# An antibody Fv against a Thalassospira tail protein

The most distinctive residue of this site on the Thalassospira tail protein is a phenylalanine, the second of an adjacent pair just before the acidic C-terminus. All structures and binding outcomes here were computed, and none was measured in an experiment.

Target: MALKSPLPYGTDKTLDKITVRRPLSGDLRGVKLTQLAELDTNVLFILLPRITMPAINESHVQQLDARDALAIMQEISVNFFTE

Starting Fv: VH: QVQLQQSDAELVKPGASVKISCKASGYTFTDRPMHWVKQKPEQGLEWIGYILPEEDYAKYNEKFKGKATLTADKSSSTAYMQLNSLTSEDSAVYFCKMVRSRYWGQGTTLTVSS VL: DIVMTQSQKFMSTSLGNRVSVTCKASQNVGKYLAWFQQKPGQSPKTLIYSASTRHSGVPDRFTGSGSGTDFTLTINNVQSEDLAEYFCQQGIKLPLTFGGGTKLEIK

A model of the two together, with the target as the first chain:
Amino acid sequence: MALKSPLPYGTDKTLDKITVRRPLSGDLRGVKLTQLAELDTNVLFILLPRITMPAINESHVQQLDARDALAIMQEISVNFFTE
Amino acid sequence: QVQLQQSDAELVKPGASVKISCKASGYTFTDRPMHWVKQKPEQGLEWIGYILPEEDYAKYNEKFKGKATLTADKSSSTAYMQLNSLTSEDSAVYFCKMVRSRYWGQGTTLTVSS
Amino acid sequence: DIVMTQSQKFMSTSLGNRVSVTCKASQNVGKYLAWFQQKPGQSPKTLIYSASTRHSGVPDRFTGSGSGTDFTLTINNVQSEDLAEYFCQQGIKLPLTFGGGTKLEIK
């Protein structure tokens, strides 16, 4: 997915897109489904390091634009509503 | 895959309450939301709400707050929907639907008649 | 609430033909759009999710397309068992909302 605000990545790179895969049950360890249901963006600090390409860490998650964070949450949460 | 068996059709009088059940069999009942949907004859579908059985957490369509109450019994893998203060507008077929399931419950017909 | 509109309430076709059922959202729903099939006297079952992904066991002749606000379910080589009502549903925002349905007849 394309980011509205490019994400600093390392010392001299930026990411203008990241790929977020569907979480498997192991990826959800430490995550409550109510966090996904309520669009609680705090869950991204747990999930995104596990399911992104290229891999991003907690520091990168802290730098996400709020619009990008919400869009990522909606992508992950589709599993509750349409599958 | 999950299989959903709903309770039998109900015929009730206005002002009464009814509790419809949805028993899940298959893999894990507590891993995903159970949705409830209303279908009136010859009409479209309305989403009522869902329950997360493990968390005992329900979310409702605003139109059904006060009308519907969603609960679950984890030990029997059964979700419940109670409908209160019934009127003829509540006459419909009600379905349960598990997330990640192709098939819905078979439906429970509720008839509210004076 | 996001209003889902299926402008064709009834459609009629012949065996082997191609038919397209349309669905329009009142606001952008991205790819979070599902299609359901309800045969006479039966409960609905899922055909398509995420706009274009077929659920397991759904024949290849069912295809979904579109994103944003305009979506299409295409049924190629229509078979007699496709006699049903077809509904779209958006999954991006609560409350989840459905289209009014399109009833497919086979003459």

HC and LC mark the binder's heavy and light chains, and residues without a prefix belong to the target. Numbering is sequential along each chain and follows no antibody scheme. Each variant was made from the template, meaning the best design so far, and compared with it.

## The helix at T34 and the CDR3 loops

Variant 1 combined HC Y57->H with LC I92->L. The tyrosine lay against T34 and E38 and hydrogen-bonded to E38, while the isoleucine grazed Q74. Predicted binding was about the same. Histidine kept only T34, leucine still grazed Q74, and LC K31 gained a salt bridge to E75.

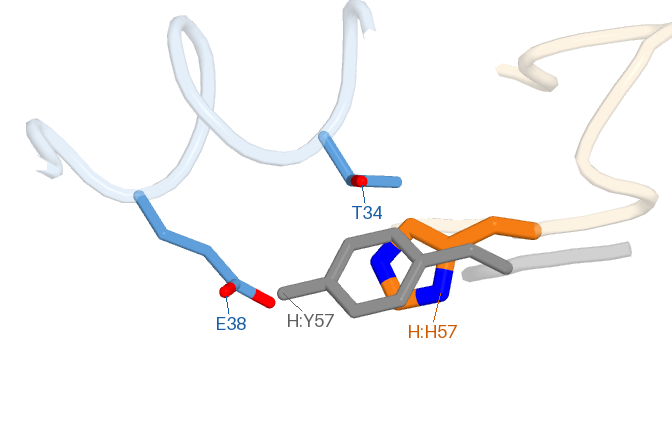
HC Y57->H, with the old side chain in gray, the new one in orange and target T34 and E38 in blue. Dashes in these pictures mark polar contacts in a single prediction; the discussion ignores those that don't recur across predictions.

Variant 2 made HC Y57->F alone, removing the hydroxyl that bonded to E38. The prediction again hardly moved. The ring stayed on T34 and the same LC K31 bridge appeared, so the bond to E38 was probably dispensable or compensated.

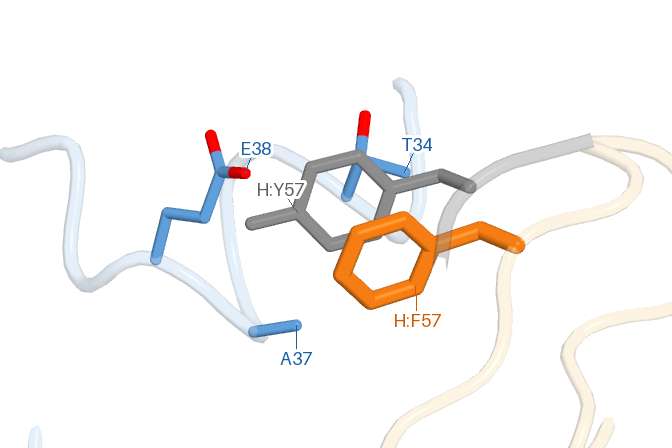
HC Y57->F beside target T34, A37 and E38.

Variant 3 paired HC P33->E with LC L94->R. The proline rested on F80, and the leucine had no lasting target contact. The pair was predicted to impair binding, and the model found no reliable placement for the Fv. A carboxylate may suit F80 poorly, but either substitution could have been responsible.

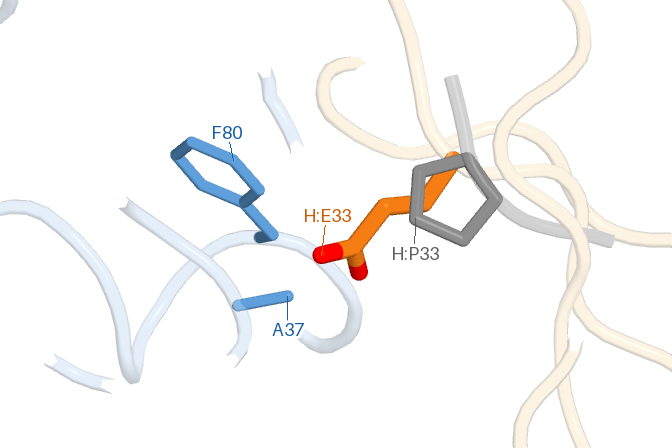
HC P33->E with target A37 and F80.

Variant 4 made HC Y57->R, at the contact with T34 and E38, and LC G91->W, where glycine only brushed T82. It was predicted to bind worse. The pose was too uncertain to read contacts from, so a lost ring and added crowding remained guesses.

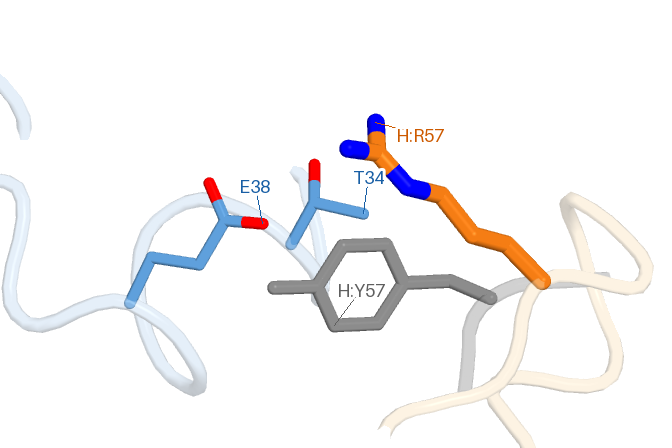
HC Y57->R near target T34 and E38.

Variant 5, HC L52->E, replaced a leucine touching L33 and T34. Predicted binding stayed roughly level, and the starting Fv remained the template. Glutamate kept L33, while HC E55 lost T34 and HC Y57 stopped packing against E38. Gains by LC K31 at E75 and LC I92 at Q74 may have offset this.

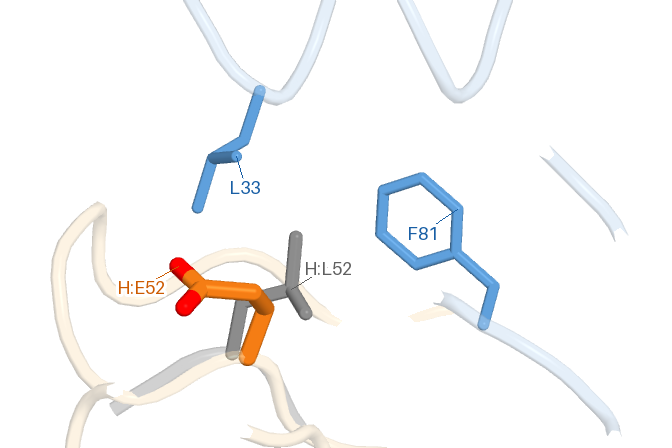
HC L52->E with target L33 and F81, the old binder overlaid on the new pose.

Variant 6 combined HC Y57->F, at the T34 and E38 contact, with LC G91->K, at the glancing contact with T82. It was predicted to improve binding and became the template. Phenylalanine lay on T34 and A37, and lysine packed against T82 and hydrogen-bonded with it. HC H35 and HC V99 also reached T82, while HC L52 left T34. Since HC Y57->F alone had been neutral, the lysine's hold on T82 probably made the difference, possibly helped by the phenylalanine.

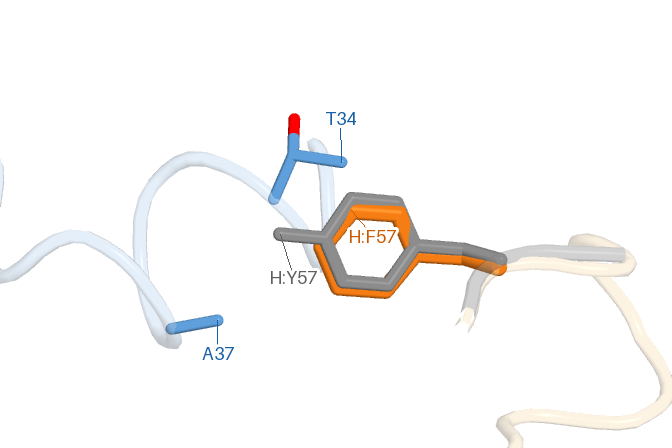
HC Y57->F with target T34 and A37, the old binder overlaid on the new pose.

Variant 7 made HC F57->V, replacing the ring on T34 and A37, and HC S101->L, at a position with no stable contact. It was predicted to bind worse. Valine scarcely reached T34, leucine found no partner, and T82 lost its contact with HC H35 and its bond to the LC K91 backbone. Valine was plausibly too short, though it was not tested alone.

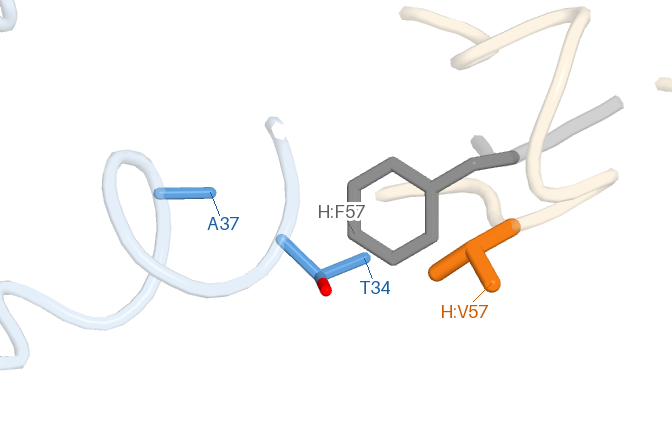
HC F57->V beside target T34 and A37.

## The patch around F81, and LC CDR1

Variant 8 enlarged a ring that lay against F81, with HC Y50->W. This made little predicted difference and was not kept. Tryptophan held F81 and added A37, perhaps balancing the loss of the LC K91 backbone bond to T82.

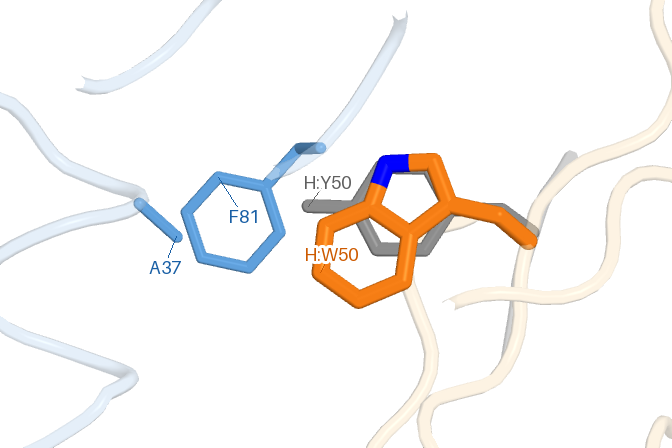
HC Y50->W with target A37 and F81.

Variant 9, HC L52->V, shortened a leucine that now touched L33 and F81. It was predicted to bind better and was carried forward. Valine touched the same residues, so the contacts did not explain the gain. A compact, less flexible side chain may simply have fitted better.

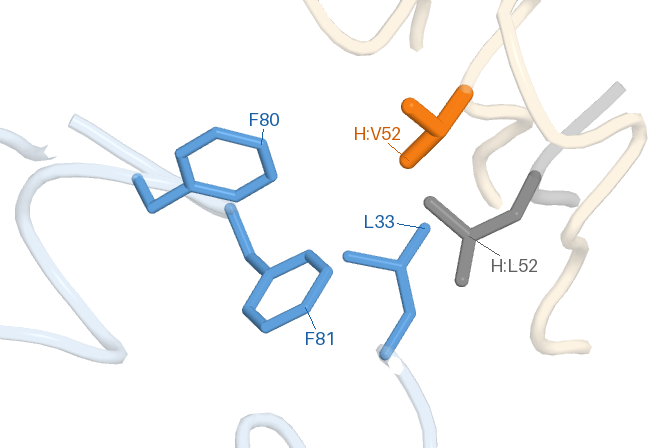
HC L52->V among target L33, F80 and F81.

Variant 10 changed two tyrosines, with HC Y50->N and LC Y32->F. The first lay on F81, and the second touched E75 and V78 and hydrogen-bonded to E75. Together the substitutions were predicted to impair binding severely. Asparagine hardly reached F81, phenylalanine kept its packing without the hydrogen bond, and the LC K91 backbone bond went too. Uncovering F81 and releasing E75 could both have contributed.

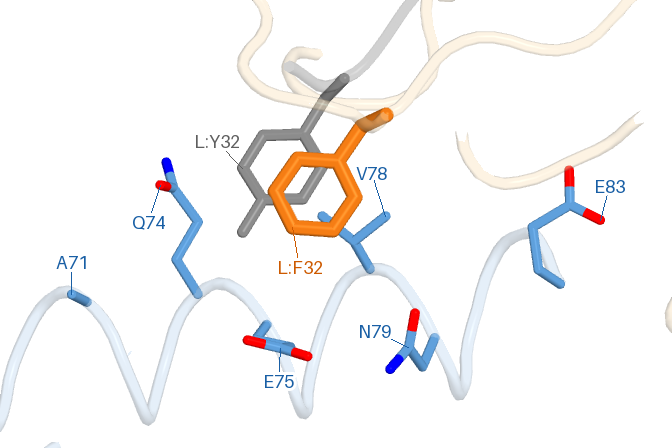
LC Y32->F with target residues including Q74, E75 and V78.

Variant 11 made HC F57->L and HC K59->N. The ring by now spanned L33, T34, A37 and F81, and the lysine formed a salt bridge with E38. This variant was predicted to bind worse. Leucine kept only L33 and asparagine made no steady contact, losses that apparently outweighed a new bond from HC R100 to the N79 backbone.

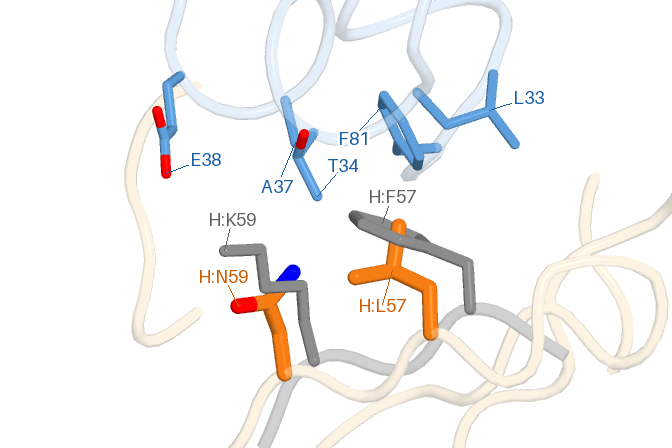
HC F57->L and HC K59->N with target L33, T34, A37, E38 and F81.

Variant 12, LC L33->V, altered a residue with no regular target contact. Predicted binding was essentially unchanged, so the template stood. Valine also stayed clear of the target, and the bond between HC R100 and N79 reappeared without evident benefit.

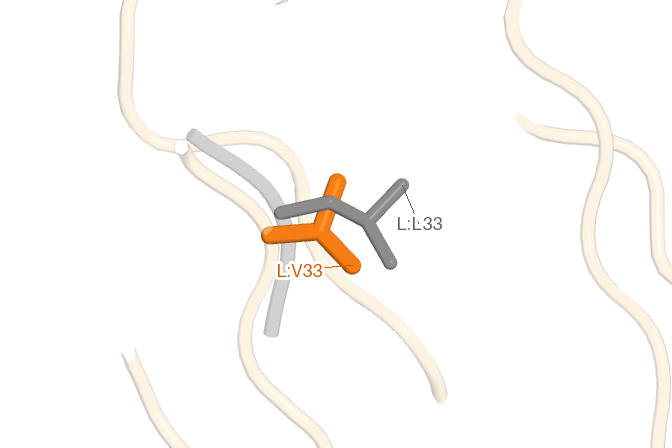
LC L33->V, with no target residue near enough to draw.

Variant 13 combined HC V52->I with HC F57->R. Both old residues touched L33 and F81, and the ring also covered T34 and A37. The Fv was predicted to bind far worse. Isoleucine kept only F81, arginine skimmed T34 and A37, and HC H35 and HC V99 left T82. New bonds from HC K97 and HC R100 to the target backbone seemingly could not replace the lost nonpolar packing.

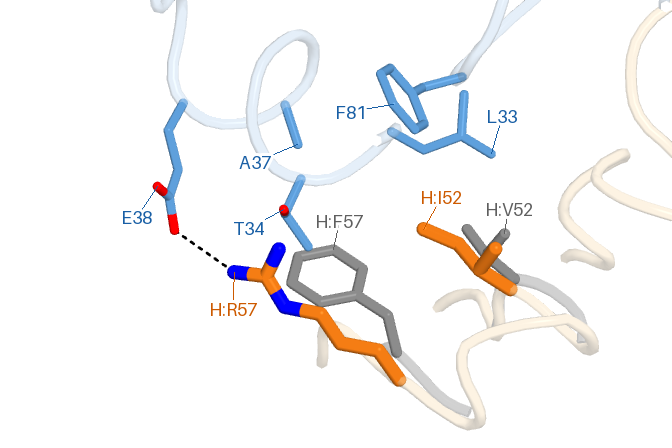
HC F57->R and HC V52->I with target L33, T34, A37, E38 and F81, the old binder overlaid on the new pose.

## The rim and the target's C-terminus

Variant 14 made HC E54->L and HC A58->T, at positions that did not consistently touch the target. The pair was predicted to improve binding, and both entered the template. Neither new residue made steady contact, but HC D31 now lay against S25. The effect was presumably indirect, through loop shape or reduced negative charge, and could not be assigned to either substitution.

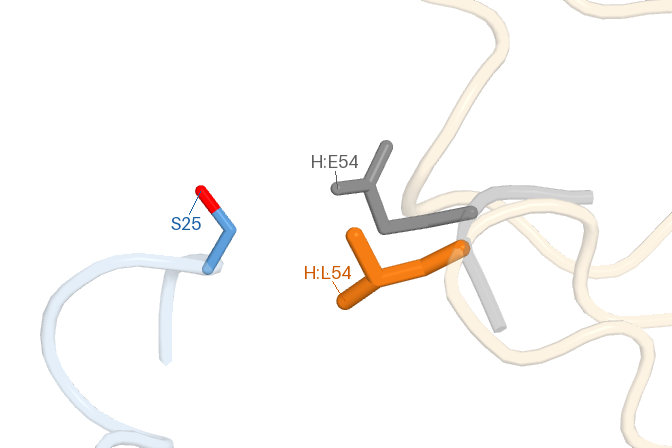
HC E54->L with target S25.

Variant 15 paired HC H35->W with LC K91->R. The histidine bonded to the F81 backbone and touched T82, while the lysine bonded to T82 and lay along T82 and E83. These substitutions were predicted to impair binding. Most contacts survived and HC R100 gained packing on E83, but the bond from the LC 91 backbone to T82 was lost. Variant 8 had tolerated that loss, so extra bulk around T82 may have mattered too.

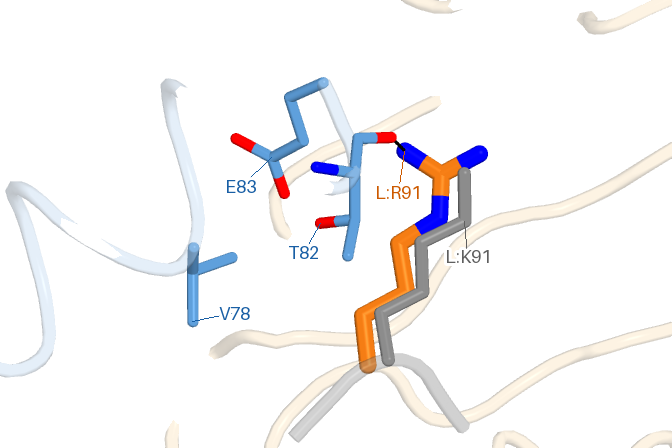
LC K91->R near target V78, T82 and E83.

Variant 16 made HC D31->R and LC Y32->F. The aspartate touched S25 and bonded to its backbone, and the tyrosine touched Q74 and V78 and bonded to E75. It was predicted to bind worse. Both new residues still packed against the target, but both hydrogen bonds vanished and LC K91 slipped off E83. Either missing bond could have been the cause.

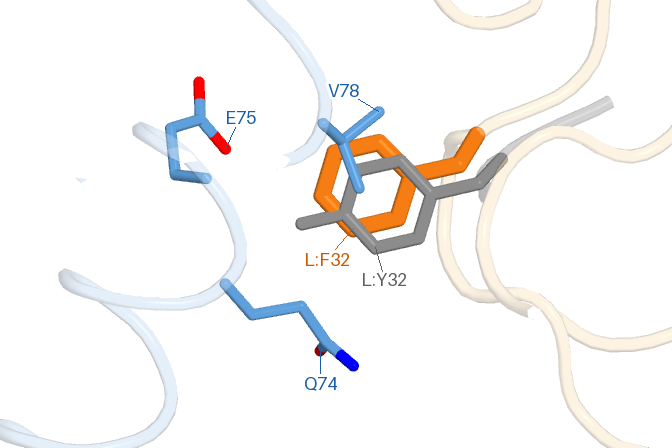
LC Y32->F beside target Q74, E75 and V78.

Variant 17, HC E55->L, replaced a glutamate resting on L33. This single substitution was predicted to impair binding. Leucine touched L33 as well, so the contacts offered no explanation.

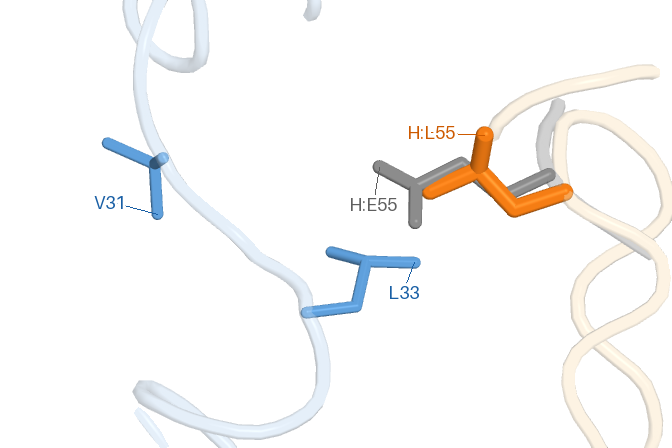
HC E55->L with target V31 and L33.

Variant 18 combined HC F57->Y, at the ring spanning L33, T34, A37 and F81, with LC Y32->N, at the tyrosine engaging Q74, E75 and V78. It was predicted to bind worse. The new HC tyrosine kept all the ring's partners, whereas asparagine only brushed V78. The LC K31 bridge to E75 and the LC S50 bond to E83 also disappeared. That pointed toward the LC substitution without isolating it.

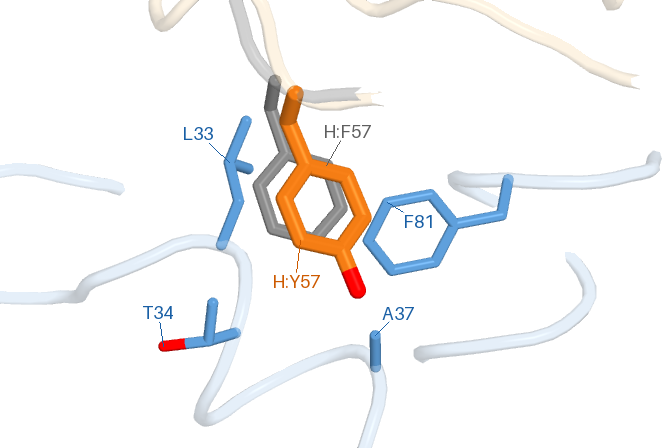
HC F57->Y among target L33, T34, A37 and F81.

## The whole interface

The best design was variant 14, carrying HC L52->V, HC E54->L, HC Y57->F, HC A58->T and LC G91->K. It was predicted to bind far better than the starting Fv, with moderate confidence in the modelled interface.

Final Fv: VH: QVQLQQSDAELVKPGASVKISCKASGYTFTDRPMHWVKQKPEQGLEWIGYIVPLEDFTKYNEKFKGKATLTADKSSSTAYMQLNSLTSEDSAVYFCKMVRSRYWGQGTTLTVSS VL: DIVMTQSQKFMSTSLGNRVSVTCKASQNVGKYLAWFQQKPGQSPKTLIYSASTRHSGVPDRFTGSGSGTDFTLTINNVQSEDLAEYFCQQKIKLPLTFGGGTKLEIK

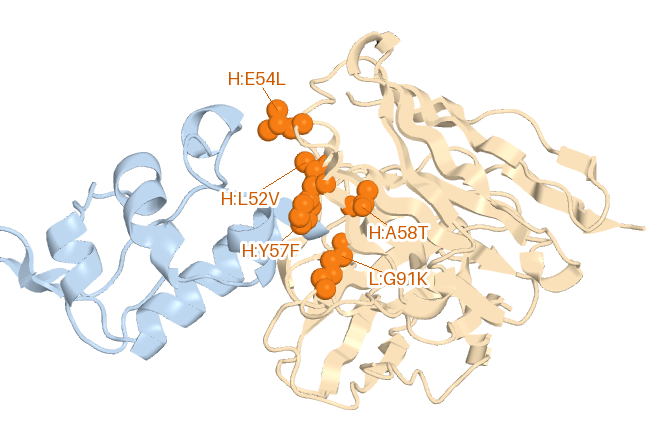
The final complex, with the target in pale blue, the binder in pale orange and side chains changed from the start as orange spheres.

The predictions favored nonpolar cover over L33, A37, F80 and F81. That meant phenylalanine at HC 57, an aromatic ring at HC 50 and a compact valine at HC 52, with HC P33 retained against the phenylalanine pair.

Around that patch they favored polar partners: lysine at LC 91 for T82 and E83, supported by HC H35, and tyrosine at LC 32, which could both cover V78 and bond to E75. HC D31 held S25, and glutamate was preferred over leucine at HC 55. HC L54 and HC T58 helped as a pair without steady contacts of their own.

They argued against aliphatic residues or arginine at HC 57, asparagine at HC 50, removing the LC Y32 hydroxyl, and bulkier residues around T82. Each of these warnings came from paired substitutions, so it is less certain than a result from a single change.